The target is ribosome maturation factor RimM.

Target sequence: MTADRPVTLAAIAGAHGVRGEVRLKLFGEGAETLRAFSVFDAGDRKLTLKSVRPANQGAVAAFVEIADRSAAEALRGTLLTVPRSALPPLGPGEYYHHDLIGLPCVSTEGAPVGHVAAVDNFGAGDILEIEKPDGKRFMVPMTVTAVPTWDAETVTVNAAFIE

Starting binder sequence: GEEERERNRKEMKEVIEEMEVVREEMEKVEEEEGIENMEEELREEIRLFKFLLQMFKKMLKKGIFGPKWIQLAKRMYERGKRALARR

Predicted complex (target, then binder):
């Protein structure tokens, strides 16, 4: 069990209109996923979601606390986060990409390898980009052969896939 | 079955061999131009290509060569060739 770290779901890109709506750049699957949350952390404050709809290249949202264009524009650049614990529970064998990023990697032989720097997908399946202590990176496919186990603290990588 | 798996193994091996030729050309470009002097877009294309090629080689050794992975390798081969041609 990890600490309840913030998960970034969107960034406020600026005001939309004159009634306090904001444009959002989404870091996840889409505008509909934001409706699962009632309150977001936005820097040192909390924002309560009133509505959200898909828009060109993102979403437009209204928040209870933001009533006009000036207030909305002042939030440009602010990240909207939720605690990790607020995310839906996962099914067996599932994972969120952001839960893997930053985790230490160990080899199947027990040696430290590095940490997960990114999770990519180019249409064939998820790929972990692993950064070694020297700063160099290599890629492994997220398959049972290459990554036999992982949990909230560690990703185990088959030694045969380590550069 | 076994026949399909063997076809997939051979097909993945062939794509990897083709990608290796492109990698050698990429390294020659890096030597001739110097990495510091290359356009950032080309540098990132070469970096990605090399990462995936090394991953595919290990996957072949460990029996991971299903159709989606073969298609990704083919796309990366063509992408690498296009990146070199545009330079």
């Amino acid at each position: 069990m990890t600490a309840d770290r913030p998960v970034t779901l969107a960034a406020i890109a600026g005001a939309h209109g004159v009634r306090g709506e904001v444009r959002l750049k989404l870091f996840g699957e889409g505008a509909e996923t934001l409706r699962a949350f009632s309150v977001f952390d936005a820097g040192d404050r909390k924002l309560t979601l009133k509505s959200v709809r898909p828009a060109n290249q993102g979403a437009v949202a209204a928040f209870v606390e933001i009533a006009d264009r000036s207030a909305a524009e002042a939030l440009r650049g602010t990240l909207l986060t939720v605690p990790r614990s607020a995310l839906p529970p996962l099914g067996p064998g599932e994972y969120y990409h952001h839960d893997l990023i930053g985790l230490p990697c160990v080899s199947t032989e027990g040696a430290p390898v590095g940490h997960v720097a990114a999770v990519d997908n180019f249409g064939a399946g998820d790929i972990l980009e692993i950064e070694k202590p020297d700063g160099k990176r290599f890629m492994v496919p997220m398959t049972v052969t290459a990554v036999p186990t992982w949990d909230a603290e560690t990703v185990t990588v088959n030694a045969a896939f380590i550069e | 079955g076994e026949e399909e798996r063997e076809r997939n193994r051979k097909e993945m091996k062939e794509v990897i061999e083709e990608m290796e030729v492109v990698r050698e050309e990429m390294e020659k470009v890096e030597e001739e131009e110097g990495i510091e002097n290359m356009e950032e877009e080309l540098r990132e294309e070469i970096r990605l290509f090399k990462f995936l090629l090394q991953m595919f080689k290990k996957m072949l050794k460990k029996g991971i060569f299903g159709p989606k992975w073969i298609q990704l390798a083919k796309r990366m081969y063509e992408r690498g060739k296009r990146a070199l041609a545009r330079r």

All structures and binding outcomes here are computational predictions, not measurements.

## Mutant 1

The binder's edits are leucine 72 to arginine and arginine 75 to valine, both in helix 3. Leu72 rests on target Phe122 and Ala124, and Arg75 hydrogen-bonds to the Phe122 backbone. Predicted affinity is far lower, and no reliable bound structure emerges. A charge on a nonpolar patch or the missing hydrogen bond could be responsible.

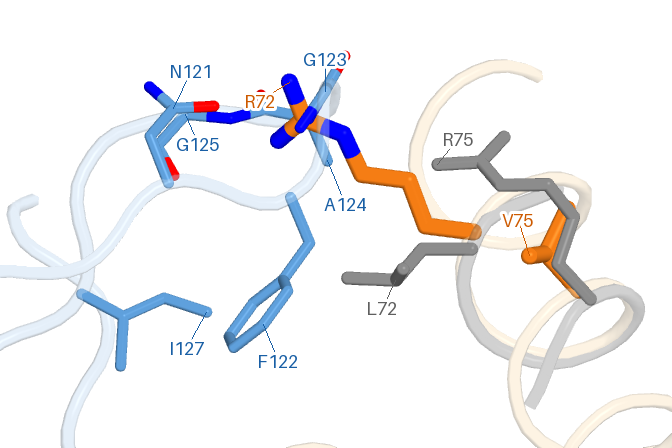
Leucine 72 to arginine and arginine 75 to valine, overlaid on the parent pose, with old side chains gray, new ones orange and target residues, including Phe122 and Ala124, blue. Throughout, dashed lines are the polar contacts of just the one model drawn; some don't hold up in repeat predictions, and the text doesn't count them.

## Mutant 2

Helix 2 takes arginine 47 to tyrosine and methionine 59 to glutamate. Arg47 forms a salt bridge with target Glu129, close to Arg137, while Met59 touches target Pro141. Computed binding drops sharply. The binder's placement becomes uncertain, perhaps because an ion pair is removed and a carboxylate faces the proline ring.

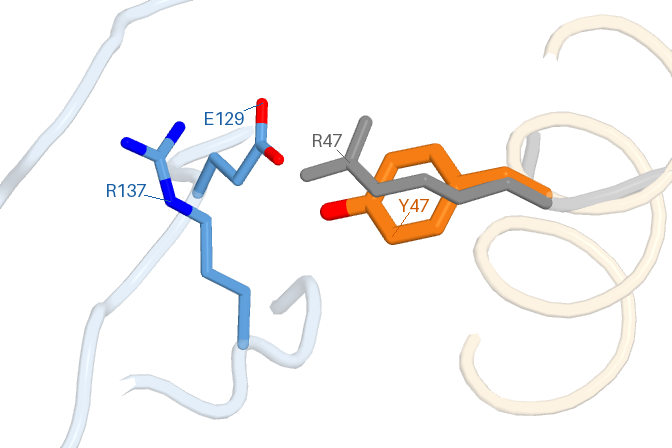
Arginine 47 to tyrosine, overlaid on the parent pose near target Glu129 and Arg137.

## Mutant 3

Arginine 47 to asparagine accompanies leucine 72 to arginine, replacing the partners of target Glu129 and of Phe122 and Ala124, respectively. The pair is predicted to weaken binding greatly, leaving no dependable complex. Both Arg72 mutants fare alike, suggesting that charge suits this site poorly, although neither isolates it.

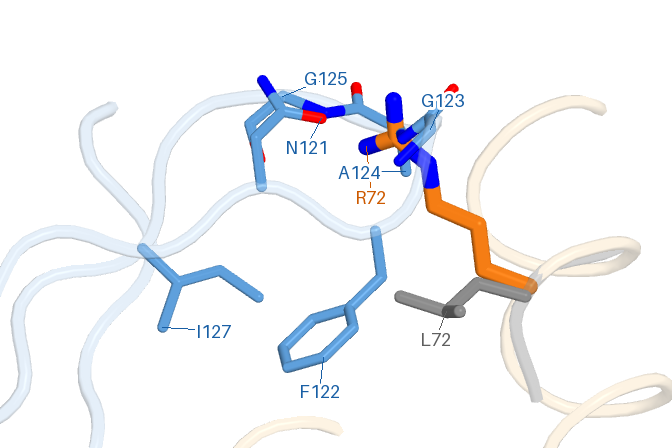
Leucine 72 to arginine, overlaid on the parent pose near target Phe122 and Ala124.

## Mutant 4

The edits are phenylalanine 51 to tryptophan and methionine 55 to phenylalanine, in helix 2. Phe51 lies against target Arg137 and Met139, and Met55 against target Ile127, Met139, Val140 and Pro141. The modelled interface deteriorates severely. No clear binding mode remains, possibly because larger rings cannot fit against these strands.

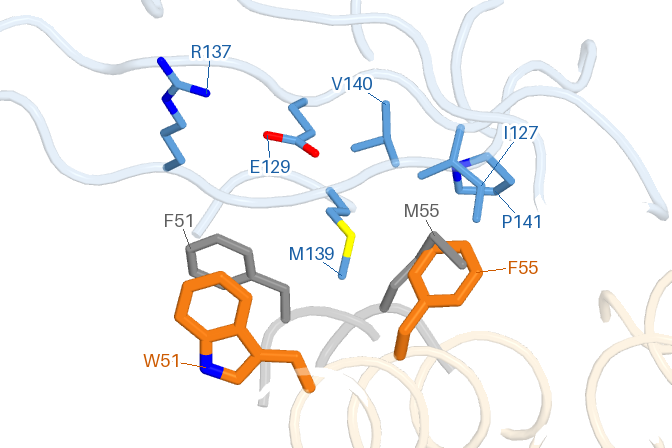
Phenylalanine 51 to tryptophan and methionine 55 to phenylalanine, with target Ile127, Arg137 and Met139.

## Mutant 5

Methionine 59 to tryptophan is paired with arginine 75 to valine. The original residues contact target Pro141 and the Phe122 backbone, respectively. A large predicted loss follows, without a trustworthy pose. The indole may crowd the proline, and valine's side chain cannot donate a hydrogen bond.

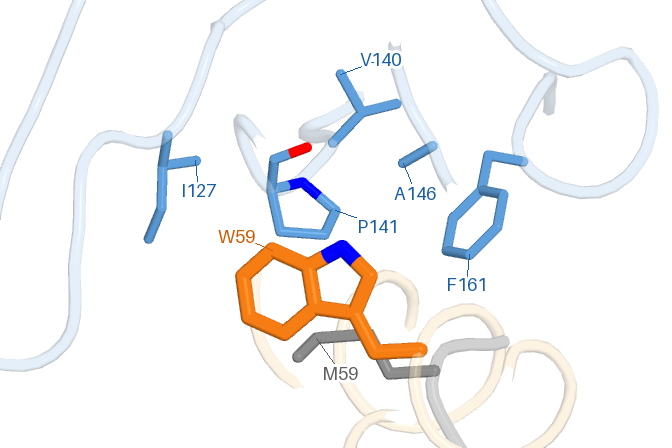
Methionine 59 to tryptophan, overlaid on the parent pose near target Pro141 and Phe161.

## Mutant 6

This mutant combines leucine 52 to isoleucine, in helix 2, with leucine 72 to tyrosine. Both leucines touch target Phe122; Leu52 also reaches target Met139, and Leu72 target Ala124. Predicted affinity falls steeply, and the contacts cannot be assigned. Altered branching or added bulk may spoil the fit around the target's aromatic ring.

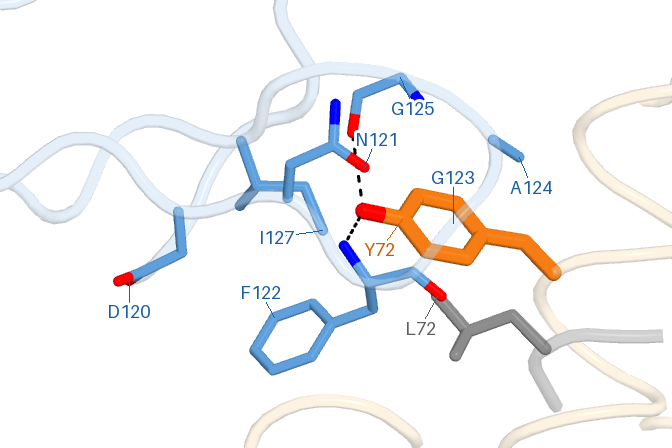
Leucine 72 to tyrosine, with target Phe122 and Ala124.

## Mutant 7

Phenylalanine 51 to tyrosine comes with isoleucine 64 to glutamine. Phe51 meets target Arg137 and Met139, while Ile64, in a binder loop, meets target Thr145 and Phe161. Computed binding goes down. Tyr51 keeps the same neighbours, but Gln64 makes no lasting contact, so lost nonpolar packing by the loop is a plausible cause.

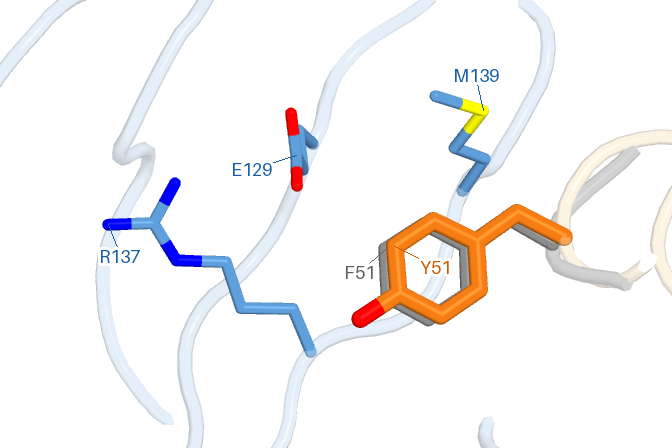
Phenylalanine 51 to tyrosine, with target Arg137 and Met139.

## Mutant 8

Helix 2 of the starting binder receives phenylalanine 49 to histidine and glutamine 54 to asparagine. Phe49 has no stable target contact, and Gln54 only grazes target Glu163. Predicted affinity is higher, and this mutant becomes the parent sequence.

Asn54 now sits against target Glu163, while His49 stays out of the interface. Target Phe122 gains contact with binder Met76 and loses it with binder Leu52. The shorter amide may fit better, but neither edit is tested alone.

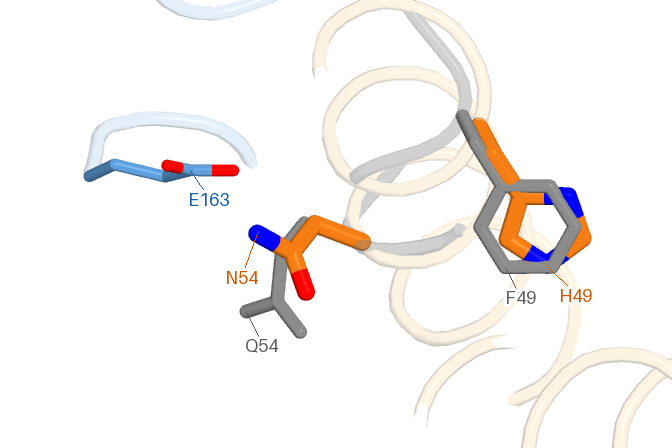
Glutamine 54 to asparagine and phenylalanine 49 to histidine, with target Glu163.

## Mutant 9

The edits are phenylalanine 51 to threonine and leucine 52 to histidine. Both old residues touch target Met139, and Phe51 also touches target Arg137. The result is a predicted loss. Thr51 contacts target Phe138 and Met139, and His52 target Phe122 and Met139. Binder Lys58, Met76 and Arg47 ease away from target Glu163, Phe122 and Arg137, respectively. Polar side chains probably cover this greasy surface less well.

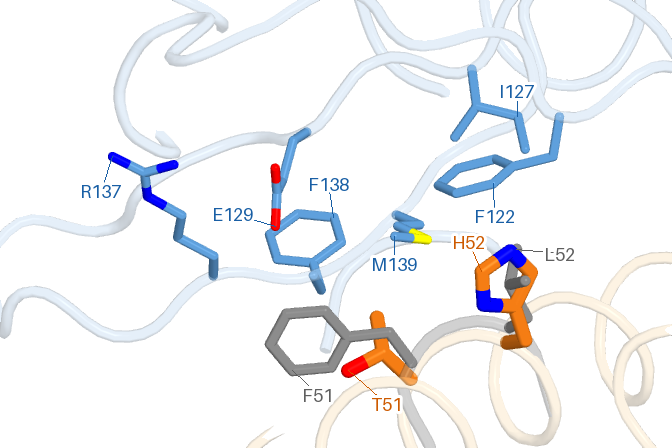
Phenylalanine 51 to threonine and leucine 52 to histidine, with target Phe122, Phe138 and Met139.

## Mutant 10

Leucine 52 to phenylalanine and methionine 59 to isoleucine alter residues lying on target Met139 and Pro141, respectively. Computed binding goes down greatly, with no convincing docked arrangement. Both replacements are hydrophobic, which suggests that shape matters as well.

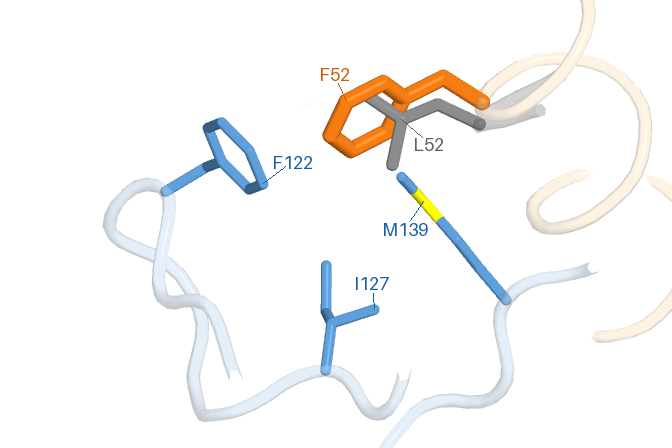
Leucine 52 to phenylalanine, with target Phe122, Ile127 and Met139.

## Mutant 11

Arginine 47 to phenylalanine joins lysine 58 to tryptophan in helix 2. In the parent sequence, Arg47 lies near target Arg137, while Lys58 touches target Phe161 and forms a salt bridge with Glu163. Predicted affinity is much lower. The pose is unresolved; removing positive charges near the target's acidic residues may contribute, as may the added bulk.

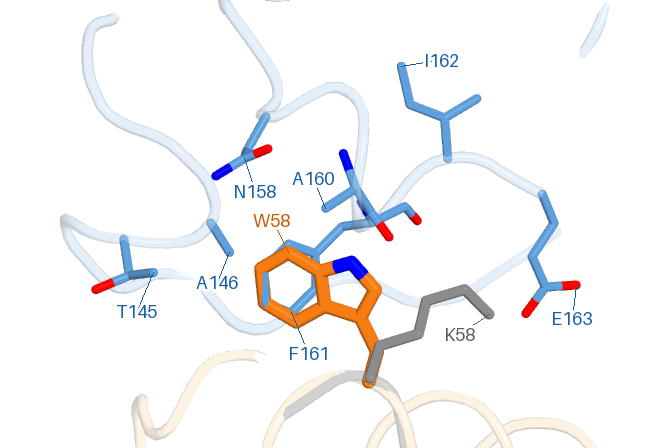
Lysine 58 to tryptophan, overlaid on the parent pose near target Phe161 and Glu163.

## Mutant 12

Here the edits are isoleucine 64 to tryptophan and tryptophan 69 to isoleucine. Ile64 contacts target Thr145 and Phe161, and Trp69, in helix 3, spans target Ala124, Gly125, Ile127 and Pro141. The modelled interface deteriorates sharply and cannot be placed reliably. Isoleucine probably cannot cover the indole's footprint, and tryptophan may overcrowd the loop site.

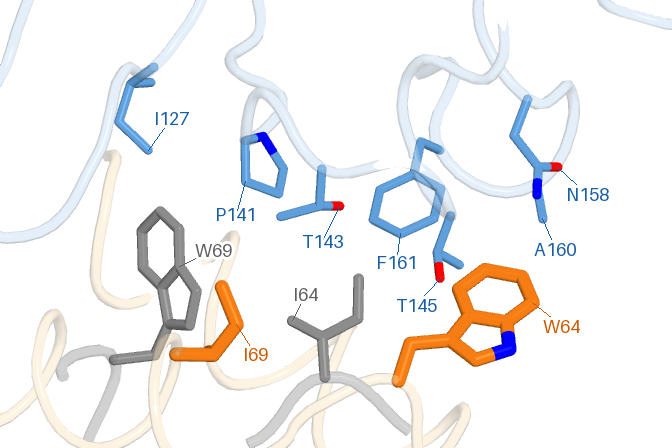
Isoleucine 64 to tryptophan and tryptophan 69 to isoleucine, with target Pro141, Thr145 and Phe161.

## Mutant 13

Phenylalanine 51 to leucine is combined with lysine 62 to alanine in helix 2. Phe51 rests on target Arg137 and Met139, and Lys62 on target Ala160 and Phe161. The pair is predicted to strengthen binding, and both edits enter the parent sequence.

Leu51 keeps only target Met139, and Ala62 only target Phe161. Binder Leu52 regains target Phe122 as binder Met76 leaves it. Smaller nonpolar residues may let the helix settle better, though the contacts alone do not explain the gain or assign it to either edit.

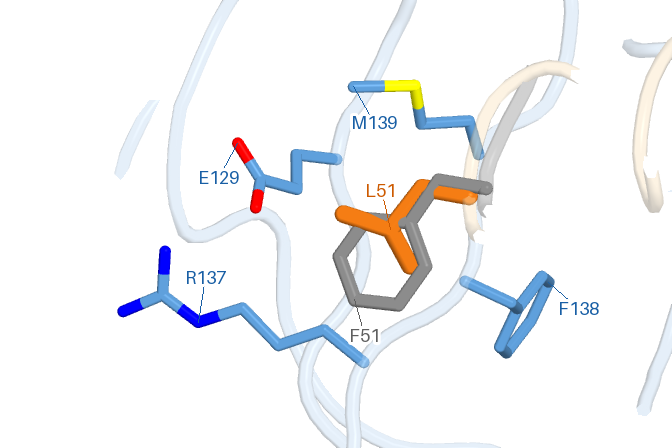
Phenylalanine 51 to leucine, with target Arg137 and Met139.

## Mutant 14

Methionine 55 to isoleucine accompanies lysine 68 to tyrosine. Met55 touches target Ile127 and Met139 through Pro141, and Lys68, in helix 3, touches target Ala124. The predicted loss is large. Ile55 no longer reaches target Ile127, whereas Tyr68 retains its neighbour. Target Phe161 loses binder Ile64 but gains a backbone hydrogen bond from binder Lys58. Methionine's flexible reach may be what is missing.

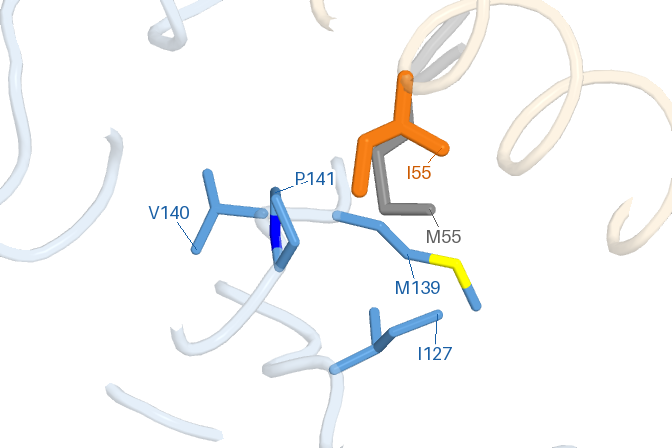
Methionine 55 to isoleucine, with target Ile127, Met139, Val140 and Pro141.

## Mutant 15

The edits are leucine 52 to glutamate and alanine 62 to serine. Leu52 contacts target Phe122 and Met139, and Ala62 target Phe161. Computed binding falls far below that of the parent sequence. Ser62 keeps its partner and Glu52 keeps target Met139, but binder Glu52 and Leu48 both miss target Phe122. A carboxylate is probably costly to bury here.

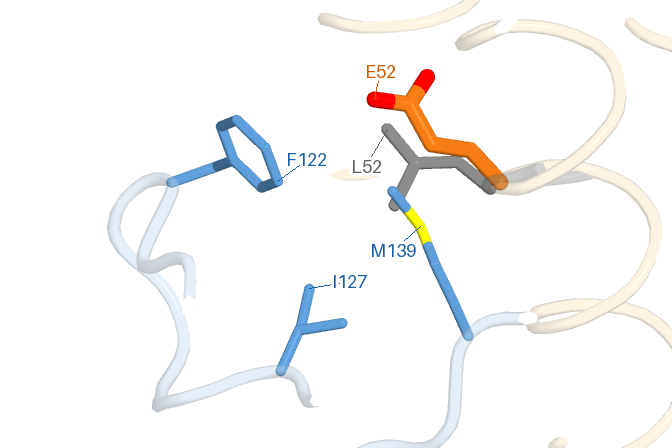
Leucine 52 to glutamate, with target Phe122 and Met139.

## Mutant 16

Lysine 68 to tyrosine is paired with leucine 72 to asparagine. Both old residues touch target Ala124, and Leu72 also covers target Phe122. Predicted affinity is far lower. Both replacements keep target Ala124, and Asn72 trades packing on target Phe122 for a hydrogen bond to its backbone. That bond and a renewed Phe122 contact from binder Met76 apparently cannot replace leucine's nonpolar surface.

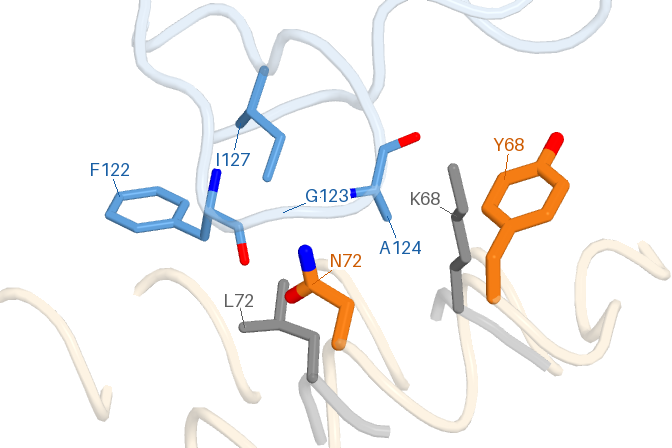
Leucine 72 to asparagine and lysine 68 to tyrosine, with target Phe122 and Ala124.

## Final design

Mutant 13 is the best design, with predicted binding far stronger than at the start. It carries phenylalanine 49 to histidine, phenylalanine 51 to leucine, glutamine 54 to asparagine and lysine 62 to alanine.

Final binder sequence: GEEERERNRKEMKEVIEEMEVVREEMEKVEEEEGIENMEEELREEIRLHKLLLNMFKKMLKAGIFGPKWIQLAKRMYERGKRALARR

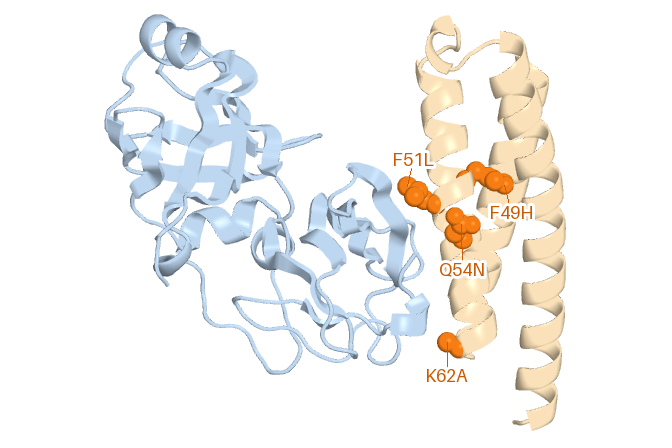
The final complex, with the target pale blue, the binder pale orange and side chains that differ from the start as orange spheres.

Because all edits come in pairs, preferences at single positions are inferred. The predictions favor a closely fitted nonpolar core: binder leucines 48, 51, 52 and 72 around target Phe122 and Met139, flexible binder methionines 55 and 59 at target Pro141, and the broad binder Trp69 across target Ala124, Gly125 and Ile127. Target Phe161 appears suited to nonpolar Ile64 and small Ala62 on the binder.

At the rim, they favor binder Arg47 opposite target Glu129, binder Asn54 and Lys58 near target Glu163 and Phe161, and binder Arg75 bonded to the target Phe122 backbone. They disfavor polar or charged residues in the core, aromatic or β-branched replacements at binder positions 52, 55 and 59, and removal of the basic side chains at 47, 58 and 75.